Redesigning a minibinder against a Streptomyces STAS domain-containing protein

The binder covered a face of the target built from helices and the loops beside them, where greasy side chains sat among polar and charged ones. The target was a STAS domain-containing protein from Streptomyces, and the binder was a 63-residue minibinder. Every structure and every verdict on binding below was computed; none was measured.

Target sequence: MESPKVTVRSDADGVYVVSCAGEFDQDTIGELGTICARLDSGAKLLVLDVKNVAFADSSFLNTLIRLRNTRPLVLEGPLPDQLSRLLTLTGALGLFEMRDDDAQAS

Starting binder sequence: SYFRFLLIKKLFYELYKANPGKSEDEVIDEFLEKYKGELFDPEHREEDRRIVRGIARDVLRSL

This is the structural model for those sequences.
């Protein structure tokens, strides 16, 4: 069982980057929800760095959708394979704005 | 769109209702088998099982 790790940094005025690592399910999603709830409701942009997510299920997806519905949200990739499969399976891939600084990899 | 997730939850609930004598894990395994190749990838069965278990807990909590 891999415990999730959620860390936050401020990148610019009103921009927060939340880095997610480990396994996120119904039993472990609470920390992410708590951390995001503490961020100022006036946040201009939330960036969720998901490149180190080892596992995600529908509880993670539901959290992402809630965040997307309440403030500007961008996912920073590359998406791990399992998370990509979750978003594809559920039809949710097109809901999220993506940022992937791995575009120059070659 | 997100509609596909709602459909998956409905399909699971219908299978669960149709099998009142089976455990949650038995229904999960039947769901995975019923939709393999369509929704689920046999090469990632254990990941898909964990996903379906989360769906089951979400659906059954809503009952």
């Amino acid at each position: 069982m891999e415990s999730p790790k959620v860390t936050v940094r401020s990148d610019a005025d009103g921009v927060y980057v939340v880095s997610c690592a480990g396994e996120f399910d119904q039993d472990t999603i609470g920390e992410l929800g708590t951390i995001c709830a503490r961020l100022d409701s006036g946040a201009k942009l939330l960036v969720l760095d998901v490149k180190n997510v080892a596992f995600a299920d529908s509880s993670f997806l539901n959290t992402l959708i809630r965040l997307r519905n309440t403030r500007p949200l961008v996912l920073e990739g590359p998406l791990p394979d399992q998370l990509s499969r979750l978003l594809t399976l559920t039809g949710a891939l097109g809901l999220f704005e993506m940022r992937d600084d791995d575009a120059q990899a070659s | 769109s997100y509609f596909r997730f709602l459909l998956i939850k409905k399909l699971f609930y219908e299978l669960y209702k149709a099998n009142p004598g089976k455990s949650e894990d038995e229904v999960i395994d039947e769901f995975l088998e019923k939709y393999k190749g369509e929704l689920f990838d046999p090469e990632h069965r254990e990941e898909d099982r964990r996903i379906v278990r989360g769906i089951a807990r979400d659906v059954l909590r809503s009952l």

In the starting model, the binder's first helix and the loop before it lay near target residues Leu89, Thr90 and Leu95. Its third helix ran past target Phe55 and Leu86, with charged residues facing target Glu23, Asp27 and Arg85. Each mutant below was compared with the current lead, the best design up to that point.

The first mutant carried two replacements, p.Tyr2Val and p.Ile51Leu. Tyr2, in the binder's opening loop, touched target Ile65 and Leu95; Ile51, on helix 3, touched target Phe55 and Leu86. The pair was predicted to bind more tightly and became the current lead. Val2 kept only Leu95, while Leu51 met Phe55 and Asp57. Elsewhere, binder Arg4 reached target Gly91, Phe5 reached Asn62, and the backbone of Gly54 hydrogen-bonded to Ser58. Both new side chains were greasy, which probably suited the surface, but the gain could not be assigned to either one.

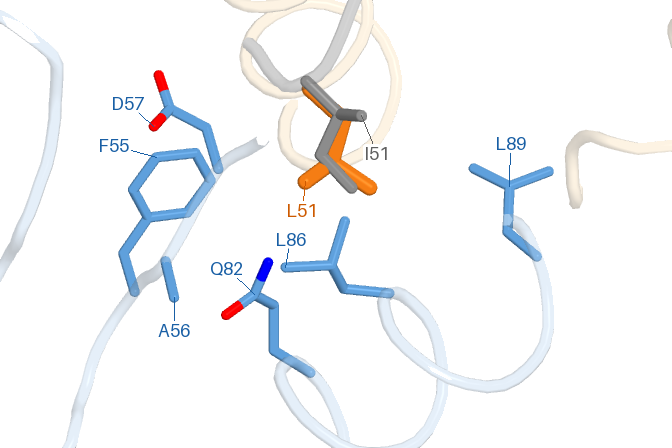
Close-up of p.Ile51Leu with target residues Phe55, Ala56, Asp57, Gln82, Leu86 and Leu89; the old side chain is gray, the new one orange and the target's residues blue. Dashes in these pictures mark polar contacts in a single prediction; the text follows the consensus of the predictions, so the two can differ.

The next mutant combined p.Phe5Asn and p.Glu47Ile. Phe5, on helix 1, lay against target Ser58, Leu61, Asn62 and Thr90 and paired with Thr90 backbone to backbone. Glu47, on helix 3, touched target Gln82 and formed a salt bridge with Arg85. The modelled interaction got far weaker, and the lead stood. The new complex was not modelled reliably enough to read contacts. A polar side chain in place of a greasy ring, and the loss of a negative charge facing Arg85, may each have hurt.

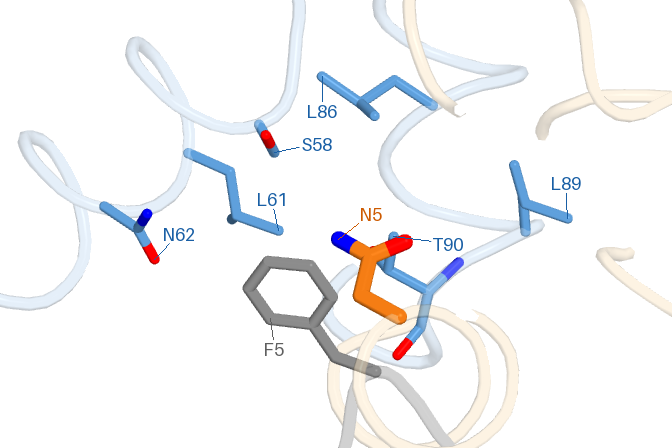
Close-up of p.Phe5Asn, laid onto the earlier design's pose, with target residues Ser58, Leu61, Asn62, Leu86, Leu89 and Thr90.

Position 51 was then changed alone, by p.Leu51Tyr. Leu51 touched target Phe55 and Asp57. This mutant ranked far worse, and the lead was kept. Tyr51 touched more of the target (Asp57, Ser58, Leu86, Leu89 and Thr90) but left Phe55, and the hydrogen bond from the Gly54 backbone to Ser58 disappeared. The larger side chain may have fitted poorly here, despite its longer list of neighbors.

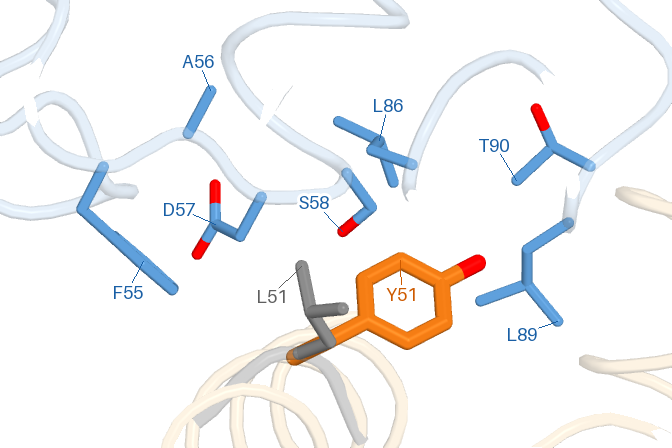
Close-up of p.Leu51Tyr with target residues Phe55, Ala56, Asp57, Ser58, Leu86, Leu89 and Thr90.

In p.Glu47Asp, the replacement kept the negative charge on a shorter side chain. Glu47 touched target Gln82 and held the salt bridge with Arg85. The mutant was predicted to bind far more weakly and was dropped. Asp47 still touched Gln82 but lost the salt bridge, probably because it was too short to reach Arg85.

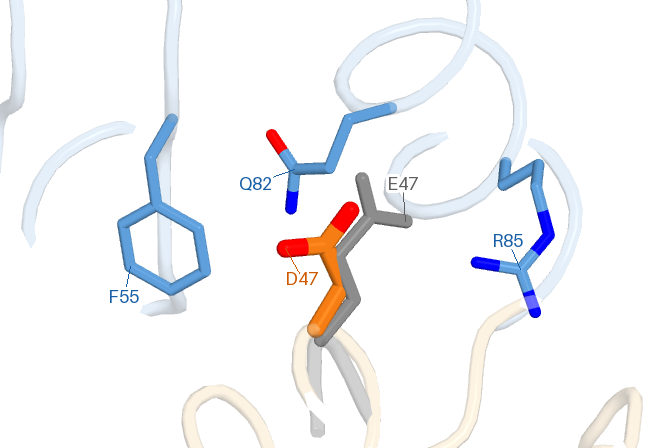
Close-up of p.Glu47Asp with target residues Phe55, Gln82 and Arg85.

The replacement p.Ile55Tyr came further along helix 3, where Ile55 made only slight contact with target Ser58. It was predicted to weaken binding, so the lead stayed in place. Tyr55 met Ser58 and Thr90, and binder Phe5 gained Ile65, while Arg4 lost Gly91. The contacts alone did not account for the drop; the bulk of the new ring may have disturbed its surroundings.

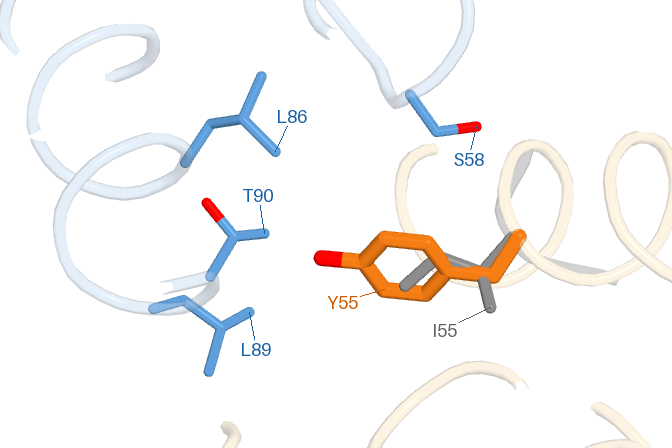
Close-up of p.Ile55Tyr with target residues Ser58, Leu86, Leu89 and Thr90.

For p.Arg4Tyr, the old residue sat on helix 1. The Arg4 side chain hydrogen-bonded to the backbone of target Leu89 and also touched Leu89, Thr90 and Gly91. The change was predicted to diminish binding greatly, and the lead was unchanged. Tyr4 kept only Thr90, and the backbone pairing between binder Ser1 and target Gly91 was lost too. Tyrosine, shorter and uncharged, apparently could not replace arginine's hydrogen bond.

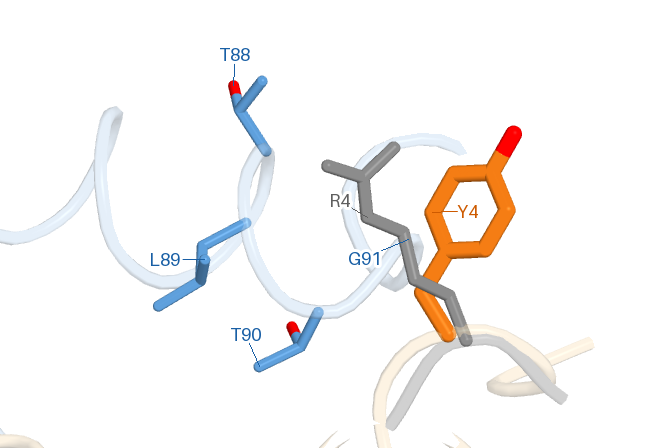
Close-up of p.Arg4Tyr with target residues Thr88, Leu89, Thr90 and Gly91.

Another double mutant joined p.Phe5Tyr to p.Phe40Leu. Phe5 lay against target Ser58, Leu61, Asn62 and Thr90, with its backbone pairing to Thr90, and Phe40, in a loop, touched Leu89. The mutant ranked far worse and was set aside. Its contacts could not be read with confidence. Tyrosine's added hydroxyl may have been unwelcome in a partly greasy site, but the loss of the Phe40 ring could equally have contributed.

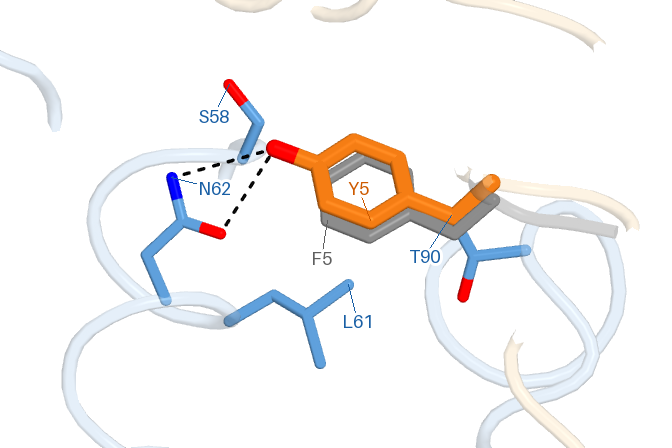
Close-up of p.Phe5Tyr with target residues Ser58, Leu61, Asn62 and Thr90.

The replacements p.Ser1Ala and p.Ile55His were modelled together. Ser1 paired with target Gly91 backbone to backbone, and Ile55 only grazed Ser58. The modelled interaction got much weaker, and the lead was retained. No dependable contacts emerged for either new residue. Histidine brought polarity to a greasy position, a possible cause, though the two effects could not be separated.

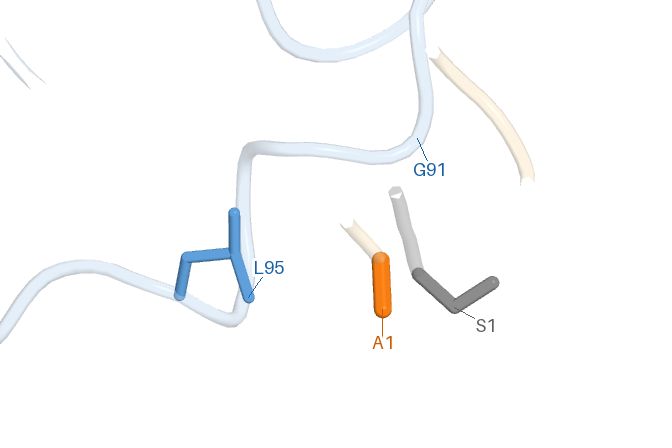
Close-up of p.Ser1Ala with target residues Gly91 and Leu95.

With p.Ser1Met, the first residue was changed alone; Ser1 again contributed its backbone pairing with target Gly91. The mutant ranked worse, leaving the lead as it was. Met1 held no lasting contact with the target. Since methionine has the same backbone groups, the larger side chain may have shifted the chain end out of place.

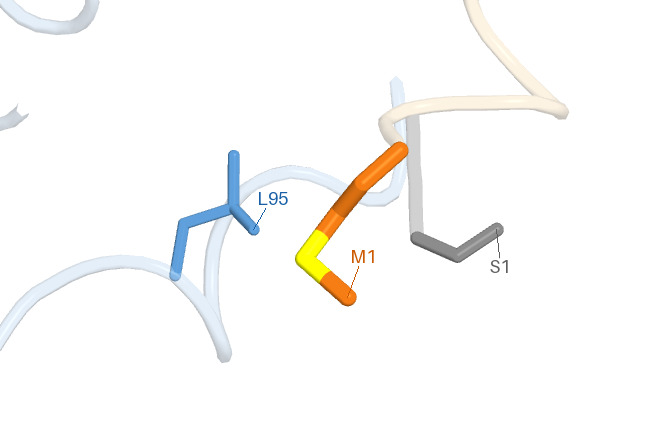
Close-up of p.Ser1Met, with the old binder laid onto the new pose, and target residue Leu95.

Position 51 came up again in p.Leu51Ser, with Leu51 still against target Phe55 and Asp57. Binding was predicted to be far weaker, and the lead held. Ser51 made only marginal contact with Phe55, Ala56, Asp57, Gln82 and Leu86. Serine was probably too small and too polar to fill leucine's place.

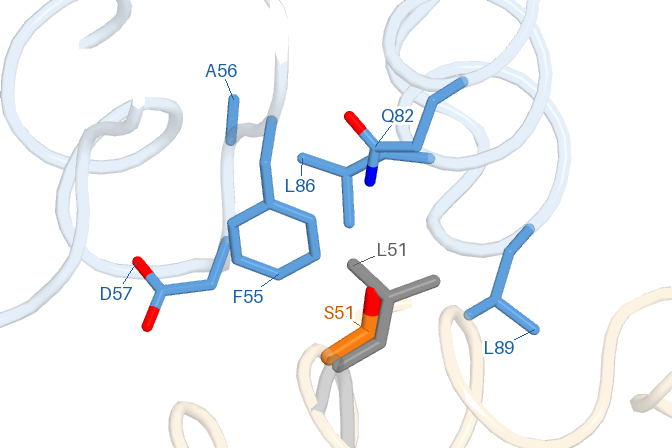
Close-up of p.Leu51Ser with target residues Phe55, Ala56, Asp57, Gln82, Leu86 and Leu89.

The replacement p.Val2Leu returned to the opening loop, where Val2 touched target Leu95. It was predicted to boost binding, and the mutant became the current lead. Leu2 touched both Ile65 and Leu95. Leucine's slightly larger greasy side chain probably let it cover both target residues.

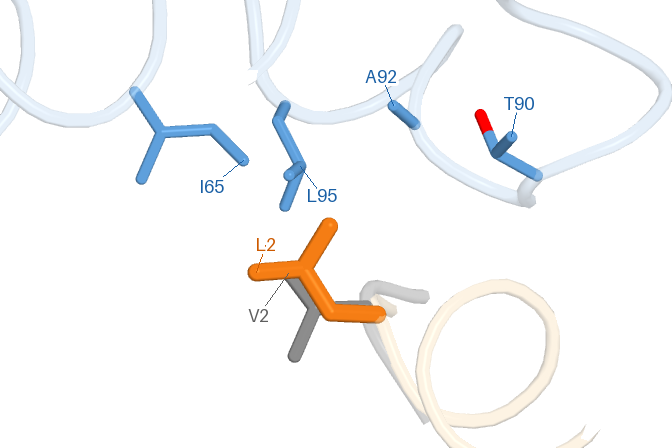
Close-up of p.Val2Leu with target residues Ile65, Thr90, Ala92 and Leu95.

Next, p.Leu39Lys was paired with p.Arg50Gln. Leu39, in a loop, touched target Leu89; Arg50, on helix 3, formed a salt bridge with Glu23 and lay against Phe55. The double mutant was predicted to bind far more weakly and was not kept. The model gave no trustworthy new contacts. Lysine put a charge beside a greasy residue, and glutamine lacked the charge to pair with Glu23; either could have done the damage.

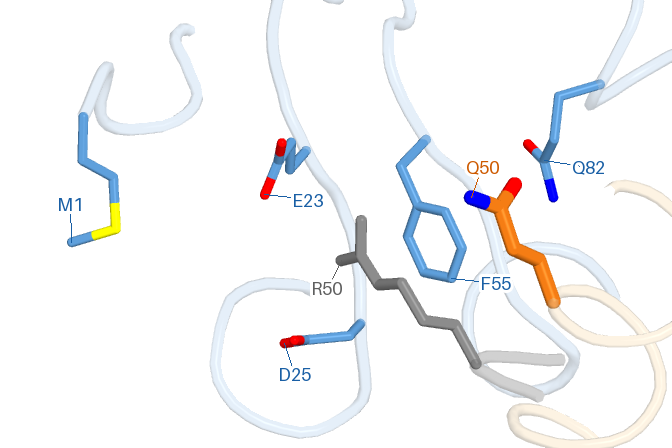
Close-up of p.Arg50Gln with target residues Met1, Glu23, Asp25, Phe55 and Gln82.

The mutant with p.Phe5Trp and p.Asp41Val changed a central contact and a marginal one. Phe5 met target Ser58, Leu61, Asn62 and Thr90 and paired with the Thr90 backbone, while Asp41, in a loop, was only just within reach of Arg85. It ranked worse, and the lead survived. Trp5 kept everything except Asn62, and Val41 stayed marginal to Arg85. The larger tryptophan may have fitted less well, though losing a negative charge near Arg85 could also have mattered.

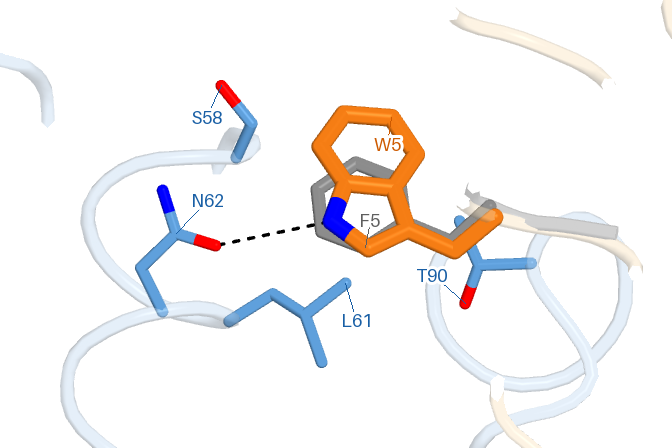
Close-up of p.Phe5Trp with target residues Ser58, Leu61, Asn62 and Thr90.

In p.Phe5Leu the same phenylalanine, with the same contacts, was replaced on its own. The modelled interaction got weaker, and the lead remained. Leu5 kept the backbone pairing and its contact with Thr90 but lost Ser58, Leu61 and Asn62. Binder Arg50 gained a salt bridge with target Asp25, while Gly54, Arg57 and Asp58 lost their bonds to Ser58, Asp27 and Asn62. Leucine was greasy but smaller and not aromatic, so it probably filled the site less completely.

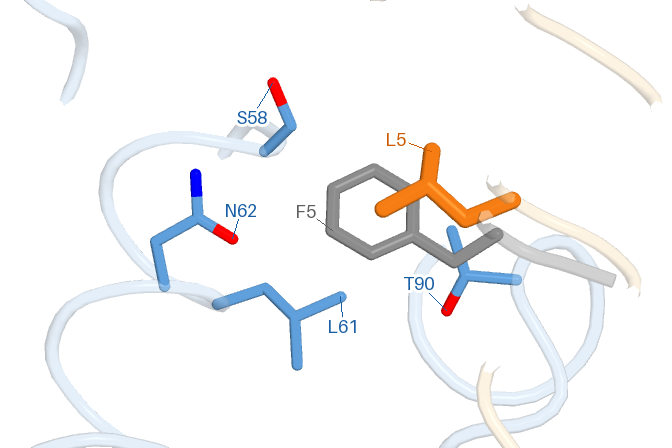
Close-up of p.Phe5Leu with target residues Ser58, Leu61, Asn62 and Thr90.

Two neighbors on helix 1 changed together in p.Arg4Val and p.Phe5Gln. The Arg4 side chain hydrogen-bonded to the Leu89 backbone and touched target Thr90 and Gly91; Phe5 kept its usual contacts with Ser58, Leu61, Asn62 and Thr90. Predicted binding fell steeply, and the lead was untouched. No new contacts could be trusted. Valine could not make arginine's side-chain hydrogen bond, and glutamine was polar where a ring had been, but their shares were unknown.

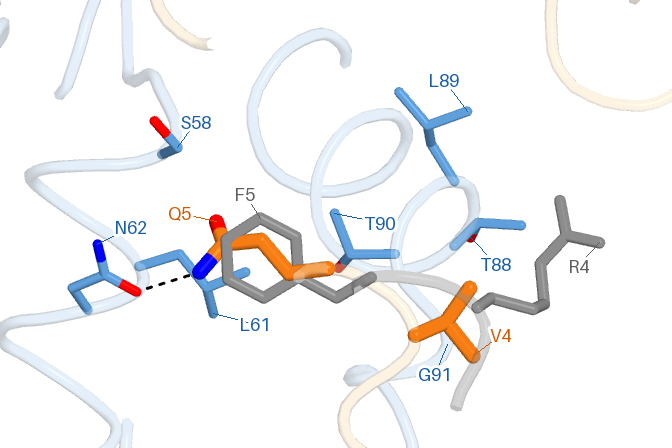
Close-up of p.Phe5Gln and p.Arg4Val with target residues Ser58, Leu61, Asn62, Thr88, Leu89, Thr90 and Gly91.

The replacement p.Arg50Leu tested that arginine alone, with its salt bridge to target Glu23 and its contact with Phe55. The mutant ranked far worse and was discarded. Leu50 still touched Phe55 but had no charge for Glu23. Binder Leu2 gained Ala92 and Phe40 gained Leu89, whereas Phe5 lost Asn62 and Leu39 lost Leu89. The missing salt bridge was the likeliest reason.

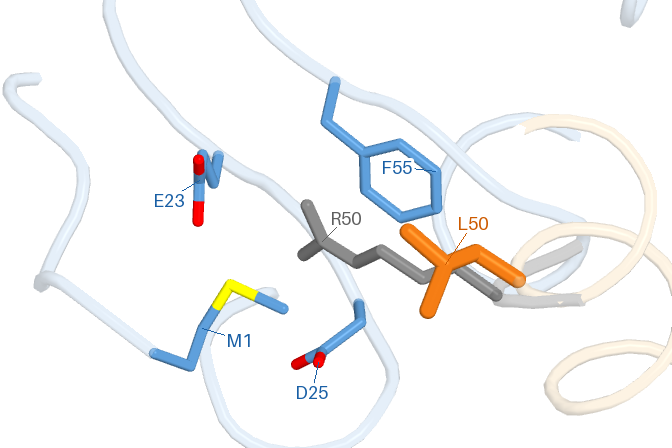
Close-up of p.Arg50Leu with target residues Met1, Glu23, Asp25 and Phe55.

The mutant with p.Leu51His and p.Ile55Leu altered two residues of helix 3. Leu51 now touched target Phe55, Asp57 and Leu86, and Ile55 grazed Ser58. Binding was predicted to be much weaker, and the lead was kept. His51 met Phe55, Gln82 and Leu86 and hydrogen-bonded to Gln82; Leu55 still grazed Ser58, and both Arg4 and Phe40 gained Leu89. The polar histidine may have suited this spot less than leucine, even with its new bond, but the pairing left that unproven.

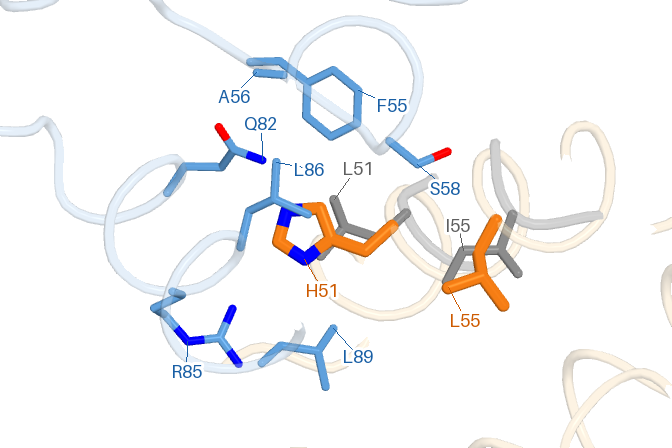
Close-up of p.Leu51His and p.Ile55Leu with target residues Phe55, Ala56, Ser58, Gln82, Arg85, Leu86 and Leu89.

The best design overall was therefore the starting binder with p.Tyr2Leu and p.Ile51Leu. It ranked far better than the start, and its interface was modelled with confidence.

Final binder sequence: SLFRFLLIKKLFYELYKANPGKSEDEVIDEFLEKYKGELFDPEHREEDRRLVRGIARDVLRSL

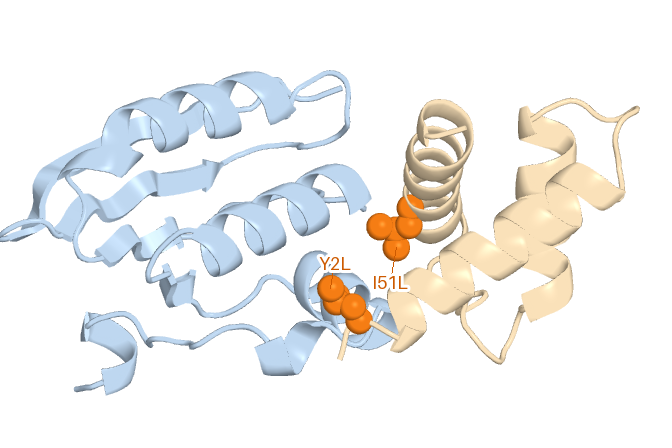
The whole final complex, with the target pale blue, the binder pale orange and the side chains that differ from the start shown as orange spheres.

Taken together, the predictions favored a binder that matched both the greasy and the charged parts of this target. At position 5 they favored phenylalanine against target Ser58, Leu61, Asn62 and Thr90: leucine alone was worse, and tryptophan, tyrosine, asparagine and glutamine all lost ground in double mutants. At position 2, leucine beat valine for covering Ile65 and Leu95. At position 51 leucine was favored near Phe55 and Leu86; tyrosine and serine each failed to match it, and histidine did no better in a pair.

The charged positions were just as demanding. Arginine was favored at position 4 for its bond to the Leu89 backbone, and at position 50 for its salt bridge with Glu23. Glutamate was favored at 47, where even aspartate lost Arg85. Serine at position 1 was preferred to methionine, seemingly for its backbone pairing with Gly91. Isoleucine at 55 was preferred to tyrosine, while histidine and leucine there were tried only alongside other changes. The predictions advised against uncharged replacements at Arg4 and Arg50, a shortened acid at 47, and small or bulky substitutes for Leu51. Added contacts alone were a poor guide, as Tyr51 and Tyr55 showed.